Designing a minibinder against thioredoxin

A tryptophan just ahead of the active-site cysteines was the landmark of this site on thioredoxin, the target of an 85-residue helical minibinder.

Target sequence: MMAPITGTANIDKVLTEGDVILGFSAPWCGYCRRLRPMVEKLSGEIETPIYGINVDEDEEIAKRYEVETIPTLIYFHEGKPVNRIIGYGNVGYNDLKSFVEKASQ

Starting binder: DELKKIIERLEKLAEEAAKKGLSLKEFFKKYPKEVKEIAAEMAREDPALRNEDALAKALKEVLKEQFGVPFESTFKKMFNDFMNQ

Predicted complex (target, then binder):
């Protein structure tokens, strides 16, 4: 399950607690709504926690990681981004799996 | 009103592009004449939109839902690049 998270302090804290995926989205975003059930499925199949960030609530964090398009997922290792995927039109569940597998190598 | 009808045409065009999975840049490349025509019609119908920044902001508000571009500066750069080609 993708847990919502807000606030720079909270986000910085989870980035220190092992590998983590941040999912950047917004309620108004059509591609985000399409991708959400696939992210929820992924979340149930991997150990790495996934946190959802609403870019309208946390604009500064989105800009810090240069997120210009949503939905975007970023895999963090040791507090550093090591892979990202933009969830445009034809992105499917297998693309999300590959994104995670490549980052955990 | 007429501006609302013009905006609805853009929304429908964007919705069709979203069904094909297009990015905003790909949308501009696929429908360049249609987008430029709609932008011109918006500016003709509403004098406040005859300012480049105001027009870009209005287009962003219409297109952000389908293409996931939350920030005005990002949209303005993409739109200005498109309009200057």
């Amino acid at each position: 399950m993708m847990a919502p998270i807000t606030g720079t302090a909270n986000i910085d804290k989870v980035l220190t607690e092992g590998d983590v995926i941040l999912g950047f989205s917004a309620p108004w975003c059509g591609y985000c709504r399409r991708l959400r059930p696939m992210v929820e499925k992924l979340s149930g199949e991997i150990e790495t926690p996934i946190y959802g960030i609403n870019v309208d609530e946390d604009e500064e964090i989105a800009k810090r990681y240069e997120v210009e398009t949503i939905p975007t997922l970023i895999y963090f290792h040791e507090g550093k981004p090591v892979n990202r995927i933009i969830g445009y039109g034809n992105v499917g569940y297998n693309d999300l799996k590959s994104f995670v597998e490549k980052a955990s190598q | 009103d007429e501006l609302k009808k013009i905006i609805e045409r853009l929304e429908k065009l964007a919705e069709e592009a979203a069904k094909k999975g297009l990015s905003l840049k790909e949308f501009f490349k696929k429908y360049p004449k249609e987008v430029k025509e709609i932008a011109a019609e918006m500016a003709r119908e509403d004098p406040a939109l005859r300012n480049e920044d105001a027009l870009a902001k209005a287009l962003k508000e219409v297109l952000k839902e389908q293409f996931g571009v939350p920030f005005e500066s990002t949209f303005k750069k993409m739109f200005n690049d498109f309009m200057n080609q």

All structures and binding changes came from computer prediction, and none from laboratory measurement.

In the starting model, binder Lys64 and Pro70 lay against that tryptophan, target Trp28. Binder Glu65 and Gly68 made main-chain hydrogen bonds to target Gly30 and Ile70, respectively, while the end of binder helix 1 and the following loop met target Tyr31 and Tyr88. Each variant was built on the best design so far, called the reference, and compared with it.

1. Q66N shortened a glutamine in binder helix 4 that only grazed target Tyr31. Predicted binding was reduced, and the mutation was dropped. The variant could not be placed reliably on the target, a result that so slight a contact did not explain.

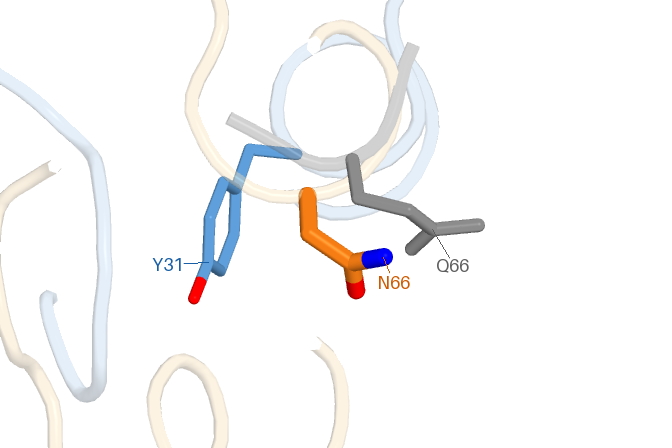
Q66N beside target Tyr31, with the old side chain in gray, the new one in orange and the target in blue. These views use one predicted model apiece and draw its polar contacts as dashes; the description keeps to bonds found in a majority of the models.

2. E52K and L59M in helix 4 came with D81K in helix 5, all at positions without lasting target contact. Predicted binding was unchanged, so the starting design remained the reference. The new residues also stayed clear of the target, which probably explained why two charge reversals were tolerated.

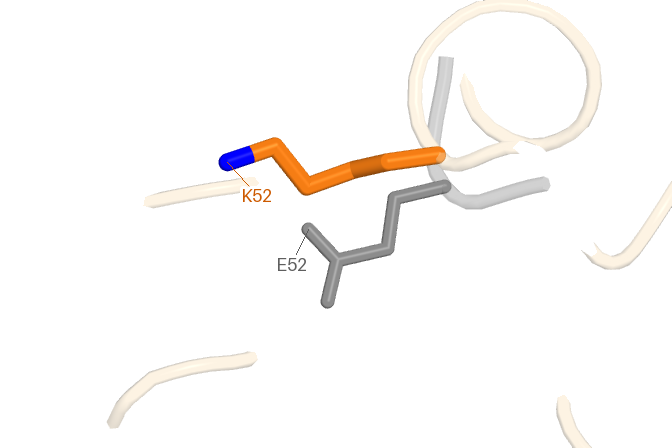
E52K, with no target residue near enough to draw.

3. E11R reversed the charge of a helix 1 glutamate that lay outside the interface. The mutation was predicted to be neutral and was not kept. Arginine found no stable partner on the target either.

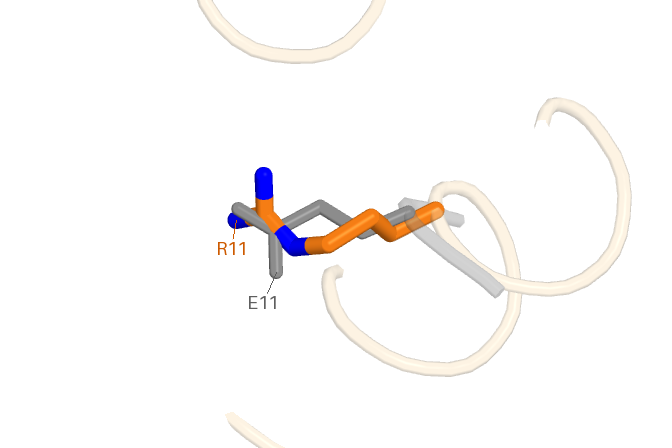
E11R, with no target residue in range.

4. A17L, A18F, F67Y and P70I altered both contact regions. Binder Ala17 had brushed target Tyr31, while Ala18 lay against it and hydrogen-bonded to it through the backbone. Binder Phe67 had skimmed target Thr69 and Ile70, and Pro70 had rested on target Trp28 and Val55. This variant was a poorer predicted binder and was discarded. It had no dependable docking geometry. Crowding near target Tyr31 or loss of proline's rigidity could have been responsible, but neither was tested separately.

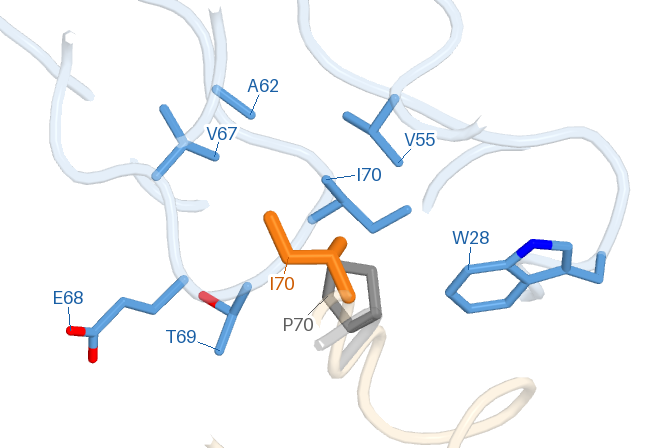
P70I among target residues including Trp28, Val55 and Ile70.

5. S23F, E65K, Q66A and T74N were made together. Binder Ser23 had leaned on target Tyr88, Glu65 had bonded to the backbone of target Gly30, Gln66 had grazed target Tyr31, and Thr74 had met target Glu68. The variant underperformed badly in silico and was set aside. No trustworthy complex emerged, so the bulky ring at position 23 and the reversed charge at 65 were only possible causes.

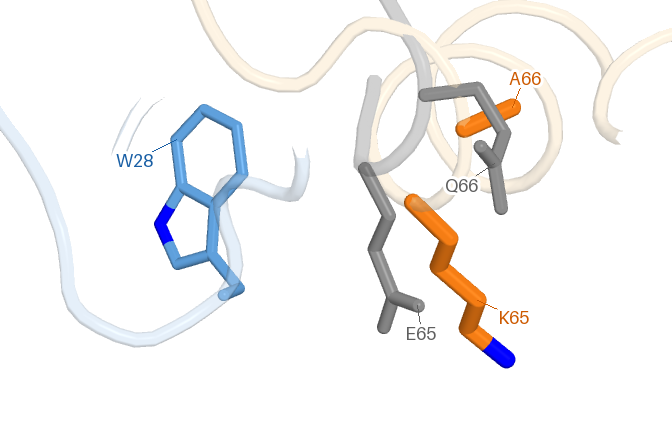
E65K and Q66A near target Trp28, with the variant laid onto the reference pose.

6. S23M, G68H and P70R put large side chains into binder loops. Ser23 had contacted target Tyr88, Gly68 had paired with the backbone of target Ile70, and Pro70 had sat against target Trp28 and Val55. Predicted binding was greatly reduced, and the reference stood. The binder's position became uncertain. Glycine permits unusual backbone angles and proline restricts them, so replacing both may have distorted the loop.

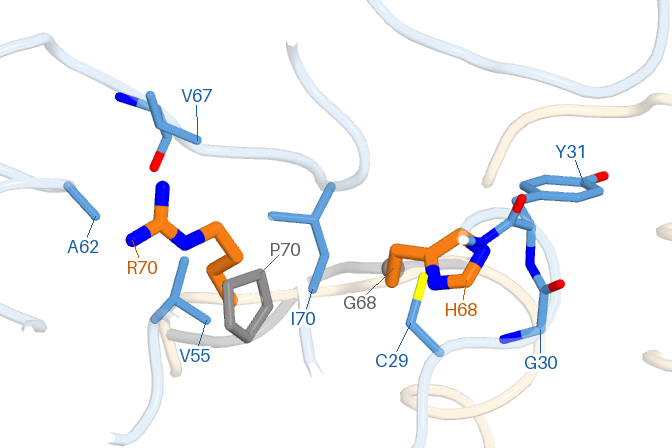
P70R and G68H laid onto the reference pose, near target residues including Cys29, Tyr31, Val55 and Ile70.

7. G21S and T74V were combined with Q66N. Binder Gly21 had lightly touched target Tyr31, Tyr88 and Gly89, Gln66 had grazed Tyr31, and Thr74 had rested on target Glu68. The variant was a better predicted binder and became the reference. Ser21 fitted against target Gly89 and Asn90, hydrogen-bonding to target Arg34 and the Asn90 backbone, while Asn66 and Val74 kept their predecessors' contacts. Binder Ala18 gained a backbone bond to Arg34, and Pro70 reached target Ile70. The serine hydroxyl offered a plausible explanation, though it was not isolated. Q66N, unfavorable alone, was carried forward in this company.

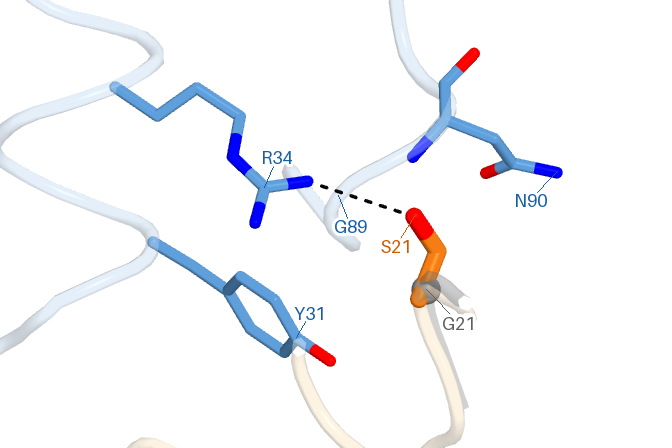
G21S with target Tyr31, Arg34, Gly89 and Asn90.

8. E65Q removed the charge from binder Glu65, which in the reference formed a salt bridge with target Arg33 as well as its backbone bond to Gly30. The mutation was expected to reduce affinity and was rejected. Gln65 only brushed target Trp28, Gly30 and Arg33. Elsewhere, binder Ala18 switched its backbone bond from target Arg34 to Tyr31, Leu22 lost its bond to Tyr31, and Pro70 gained contact with target Thr69. The negative charge had probably helped to position helix 4.

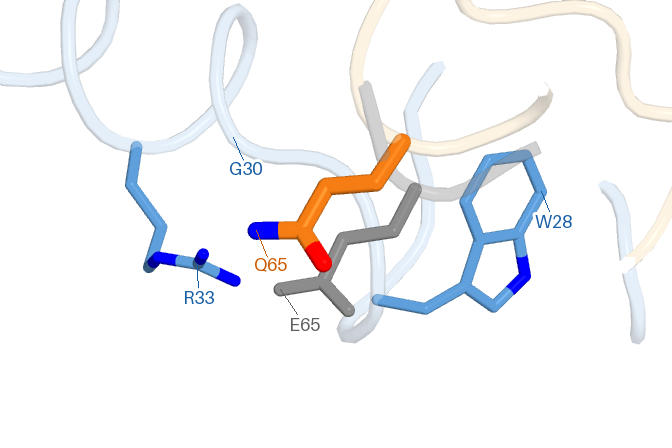
E65Q with target Trp28, Gly30 and Arg33.

9. F67K, F71Y and V74K made three hydrophobic binder positions more polar. Phe67 had skimmed target Tyr31, Thr69 and Ile70, Phe71 had lain across target Glu59, Ala62 and Lys63, and Val74 had met target Glu68. The combination was predicted to be strongly deleterious and went no further. It yielded no reliable pose. Burying charged or polar groups is costly, which may have mattered at any of these positions.

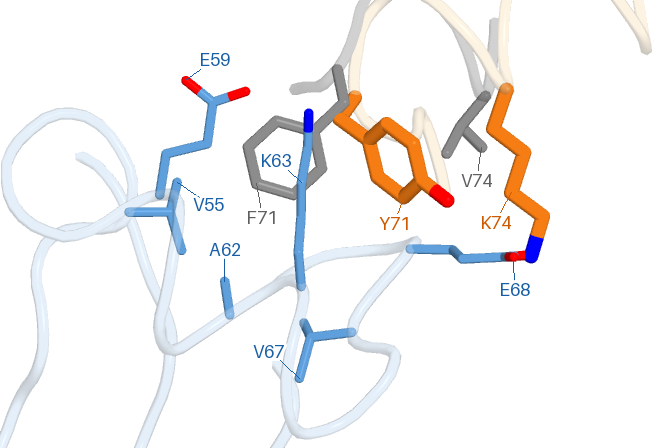
F71Y and V74K laid onto the reference pose, near target residues including Glu59, Ala62, Lys63 and Glu68.

10. S21Y, S23L, N66F and G68N each enlarged a binder residue. Ser21 had bonded to target Arg34 and Asn90, Ser23 had contacted target Tyr88, Asn66 had grazed target Tyr31, and Gly68 had paired with the backbone of target Ile70. This was a far poorer predicted binder, and it was discarded. Its placement was too uncertain for contacts to be read, but the closely fitted loops may have lacked room for the added bulk.

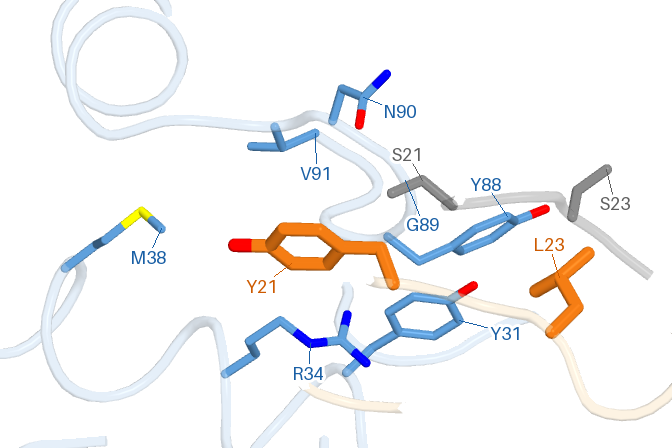
S21Y and S23L near target residues including Tyr31, Arg34, Tyr88 and Asn90.

11. D1N, K20Q, V69I and N80E came next. Of the original residues, only binder Val69 had reached the target, lightly touching Trp28, Glu68 and Thr69. Predicted binding improved, and all four mutations entered the reference. Binder Ile69 now sat firmly against target Thr69, while the other three remained outside the interface. Isoleucine's extra carbon may have filled a small gap, although the accompanying charge changes could also have contributed.

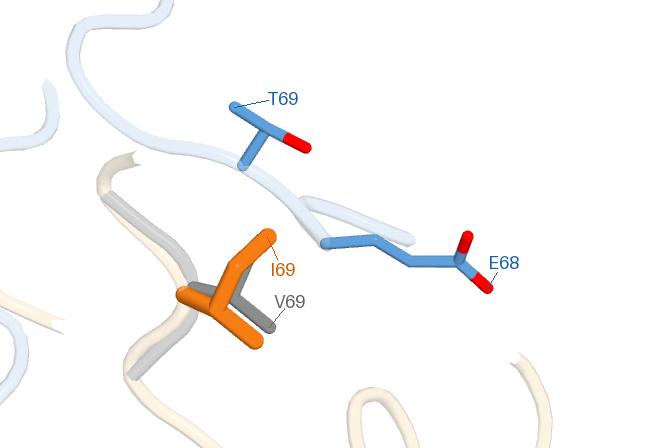
V69I with target Glu68 and Thr69.

12. K60H replaced a helix 4 lysine that had no persistent contact with thioredoxin. The variant outperformed the reference in silico and took its place. Histidine did not engage the target either, so the gain belonged to this mutation but was not explained by contacts.

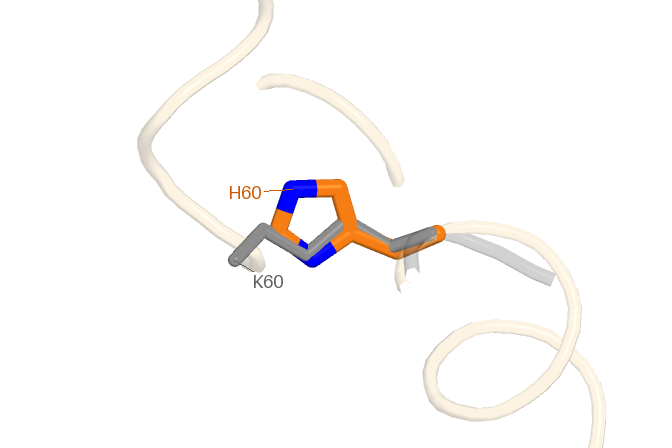
K60H, with no target residue close enough to show.

13. L22I changed a binder loop residue whose backbone hydrogen-bonded to target Tyr31. The mutation was predicted to be deleterious, and leucine was retained. Ile22 made the same bond, leaving the cause unclear. Isoleucine branches closer to the main chain and may have suited the loop less well.

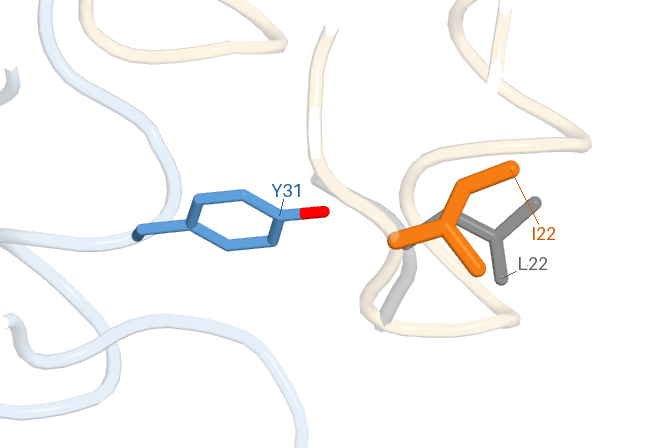
L22I beside target Tyr31.

14. F67V removed a ring from binder helix 4 that made only glancing contact with target Tyr31, Thr69 and Ile70. Predicted binding fell sharply, so phenylalanine stayed. Val67 brushed Tyr31 alone, and binder Ala18 and Ser21 lost their hydrogen bonds to target Arg34. These losses in another segment suggested that the ring supported the shape of the binding surface, despite touching the target so little.

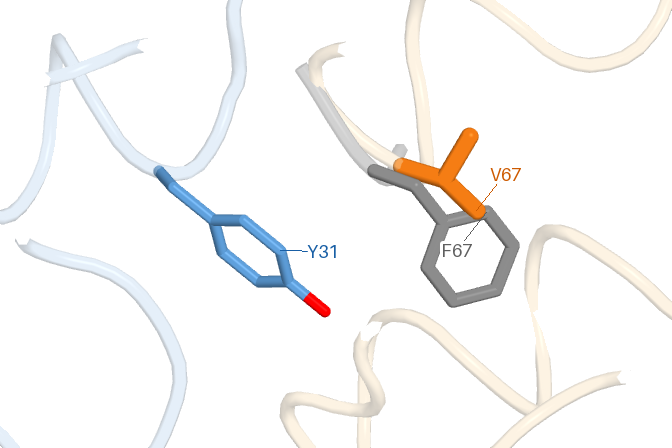
F67V beside target Tyr31.

15. A17G, L59M and E72P were introduced together. Binder Ala17 had grazed target Tyr31, whereas Leu59 and Glu72 had no regular target partner. The set was expected to enhance affinity and became the reference. Gly17 still grazed Tyr31, and Met59 and Pro72 stayed off the target. Binder Ser21 gave up its bond to target Arg34 and recovered one to the Asn90 backbone. Proline may have steadied the start of helix 5, but no single mutation could be credited.

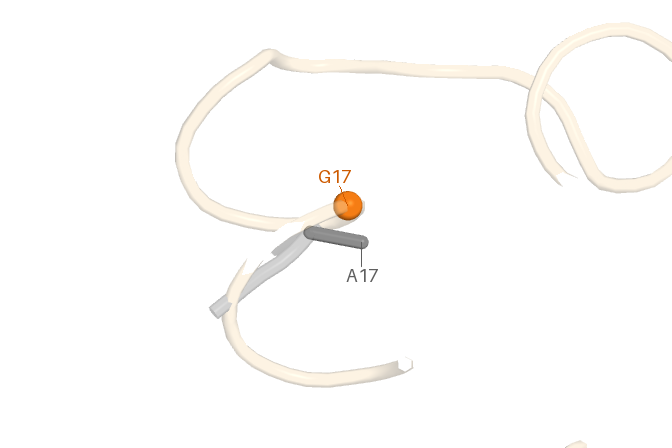
A17G, with no target residue near enough to draw.

16. A18T enlarged a binder alanine that lay against target Tyr31 and bonded through its backbone to target Arg34. Predicted binding was essentially unchanged, and alanine was kept. Thr18 preserved these interactions, while binder Ser21 switched from the target Asn90 backbone to Arg34. The position apparently had room for a modestly larger side chain.

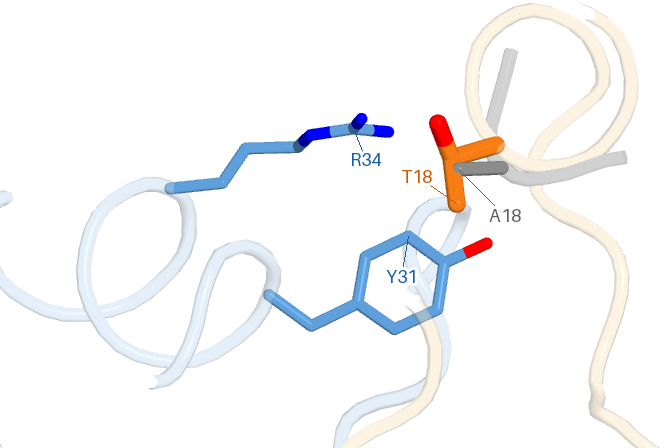
A18T with target Tyr31 and Arg34.

17. N66V put a hydrophobic side chain where binder Asn66 had just reached target Tyr31. The variant performed about as well as the reference in silico and was not adopted. Val66 made the same faint contact, and binder Ser21 again traded target Asn90 for Arg34. An amide at position 66 thus seemed dispensable in this background.

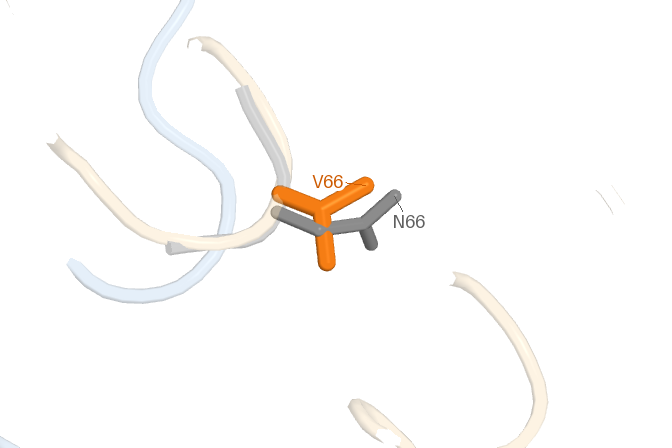
N66V, with no target residue within drawing range.

18. R44K, F71R and V74S were combined. Binder Arg44 had been away from the interface, Phe71 had covered target Glu59, Ala62 and Lys63, and Val74 had rested on target Glu68. Predicted binding was greatly reduced, and the reference stood. Lys44 remained off the target and Ser74 still met Glu68. Arg71 kept the Lys63 contact and bonded to the backbone of target Val67, but no longer covered Glu59 or Ala62. Lost hydrophobic packing was a likely cause, though the mutations were not separated.

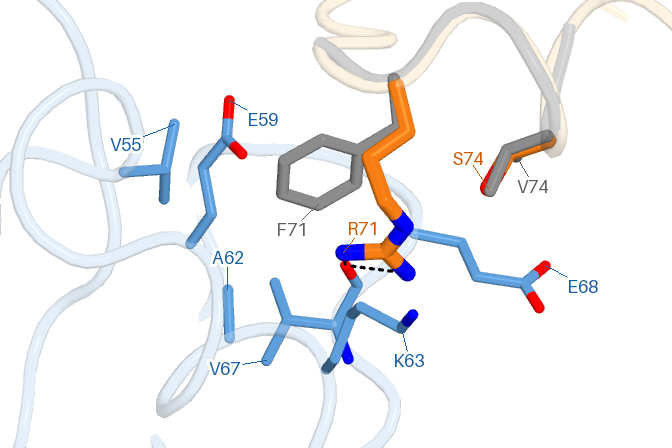
F71R and V74S near target residues including Glu59, Ala62, Lys63, Val67 and Glu68.

The best design overall was variant 15, a far better predicted binder than the start. It carried D1N, A17G, K20Q, G21S, L59M, K60H, Q66N, V69I, E72P, T74V and N80E.

Final binder: NELKKIIERLEKLAEEGAKQSLSLKEFFKKYPKEVKEIAAEMAREDPALRNEDALAKAMHEVLKENFGIPFPSVFKKMFEDFMNQ

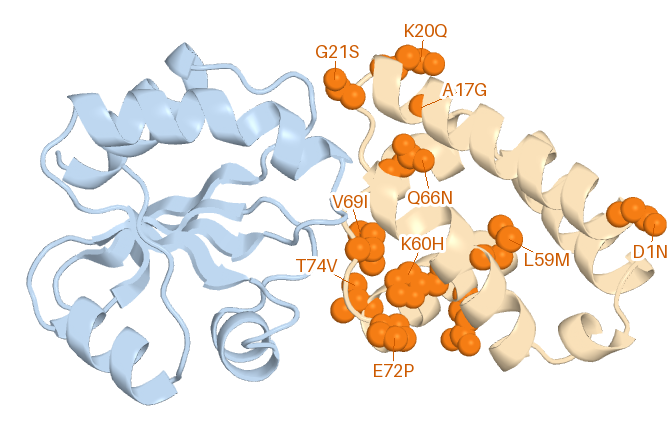
The final complex, with the target in pale blue, the binder in pale orange and side chains that differ from the start as orange spheres.

The predictions favored a binder that met thioredoxin in two regions. In the first, Ala18 and the Leu22 backbone engaged target Tyr31, the Ala18 backbone bonded to target Arg34, Ser21 fitted against target Gly89 and Asn90, and Ser23 lay on target Tyr88. The preferred side chains were alanine or threonine at 18, a small hydrogen-bonding residue at 21, and leucine over isoleucine at 22.

In the second, Lys64, Glu65 and Pro70 gathered around target Trp28, Gly68 paired with the backbone of target Ile70, and hydrophobic Ile69, Phe71 and Val74 covered the neighboring surface. Single mutations supported glutamate at 65, although its salt bridge was not among the final contacts, and above all the large ring of Phe67. Histidine at 60 was favored without any lasting target contact.

The predictions argued against neutralizing binder Glu65 or shrinking Phe67. With less certainty, because those mutations came in groups, they also disfavored bulky residues at 21 and 23, replacement of Gly68 or Pro70, and charged or more polar residues at 71 and 74.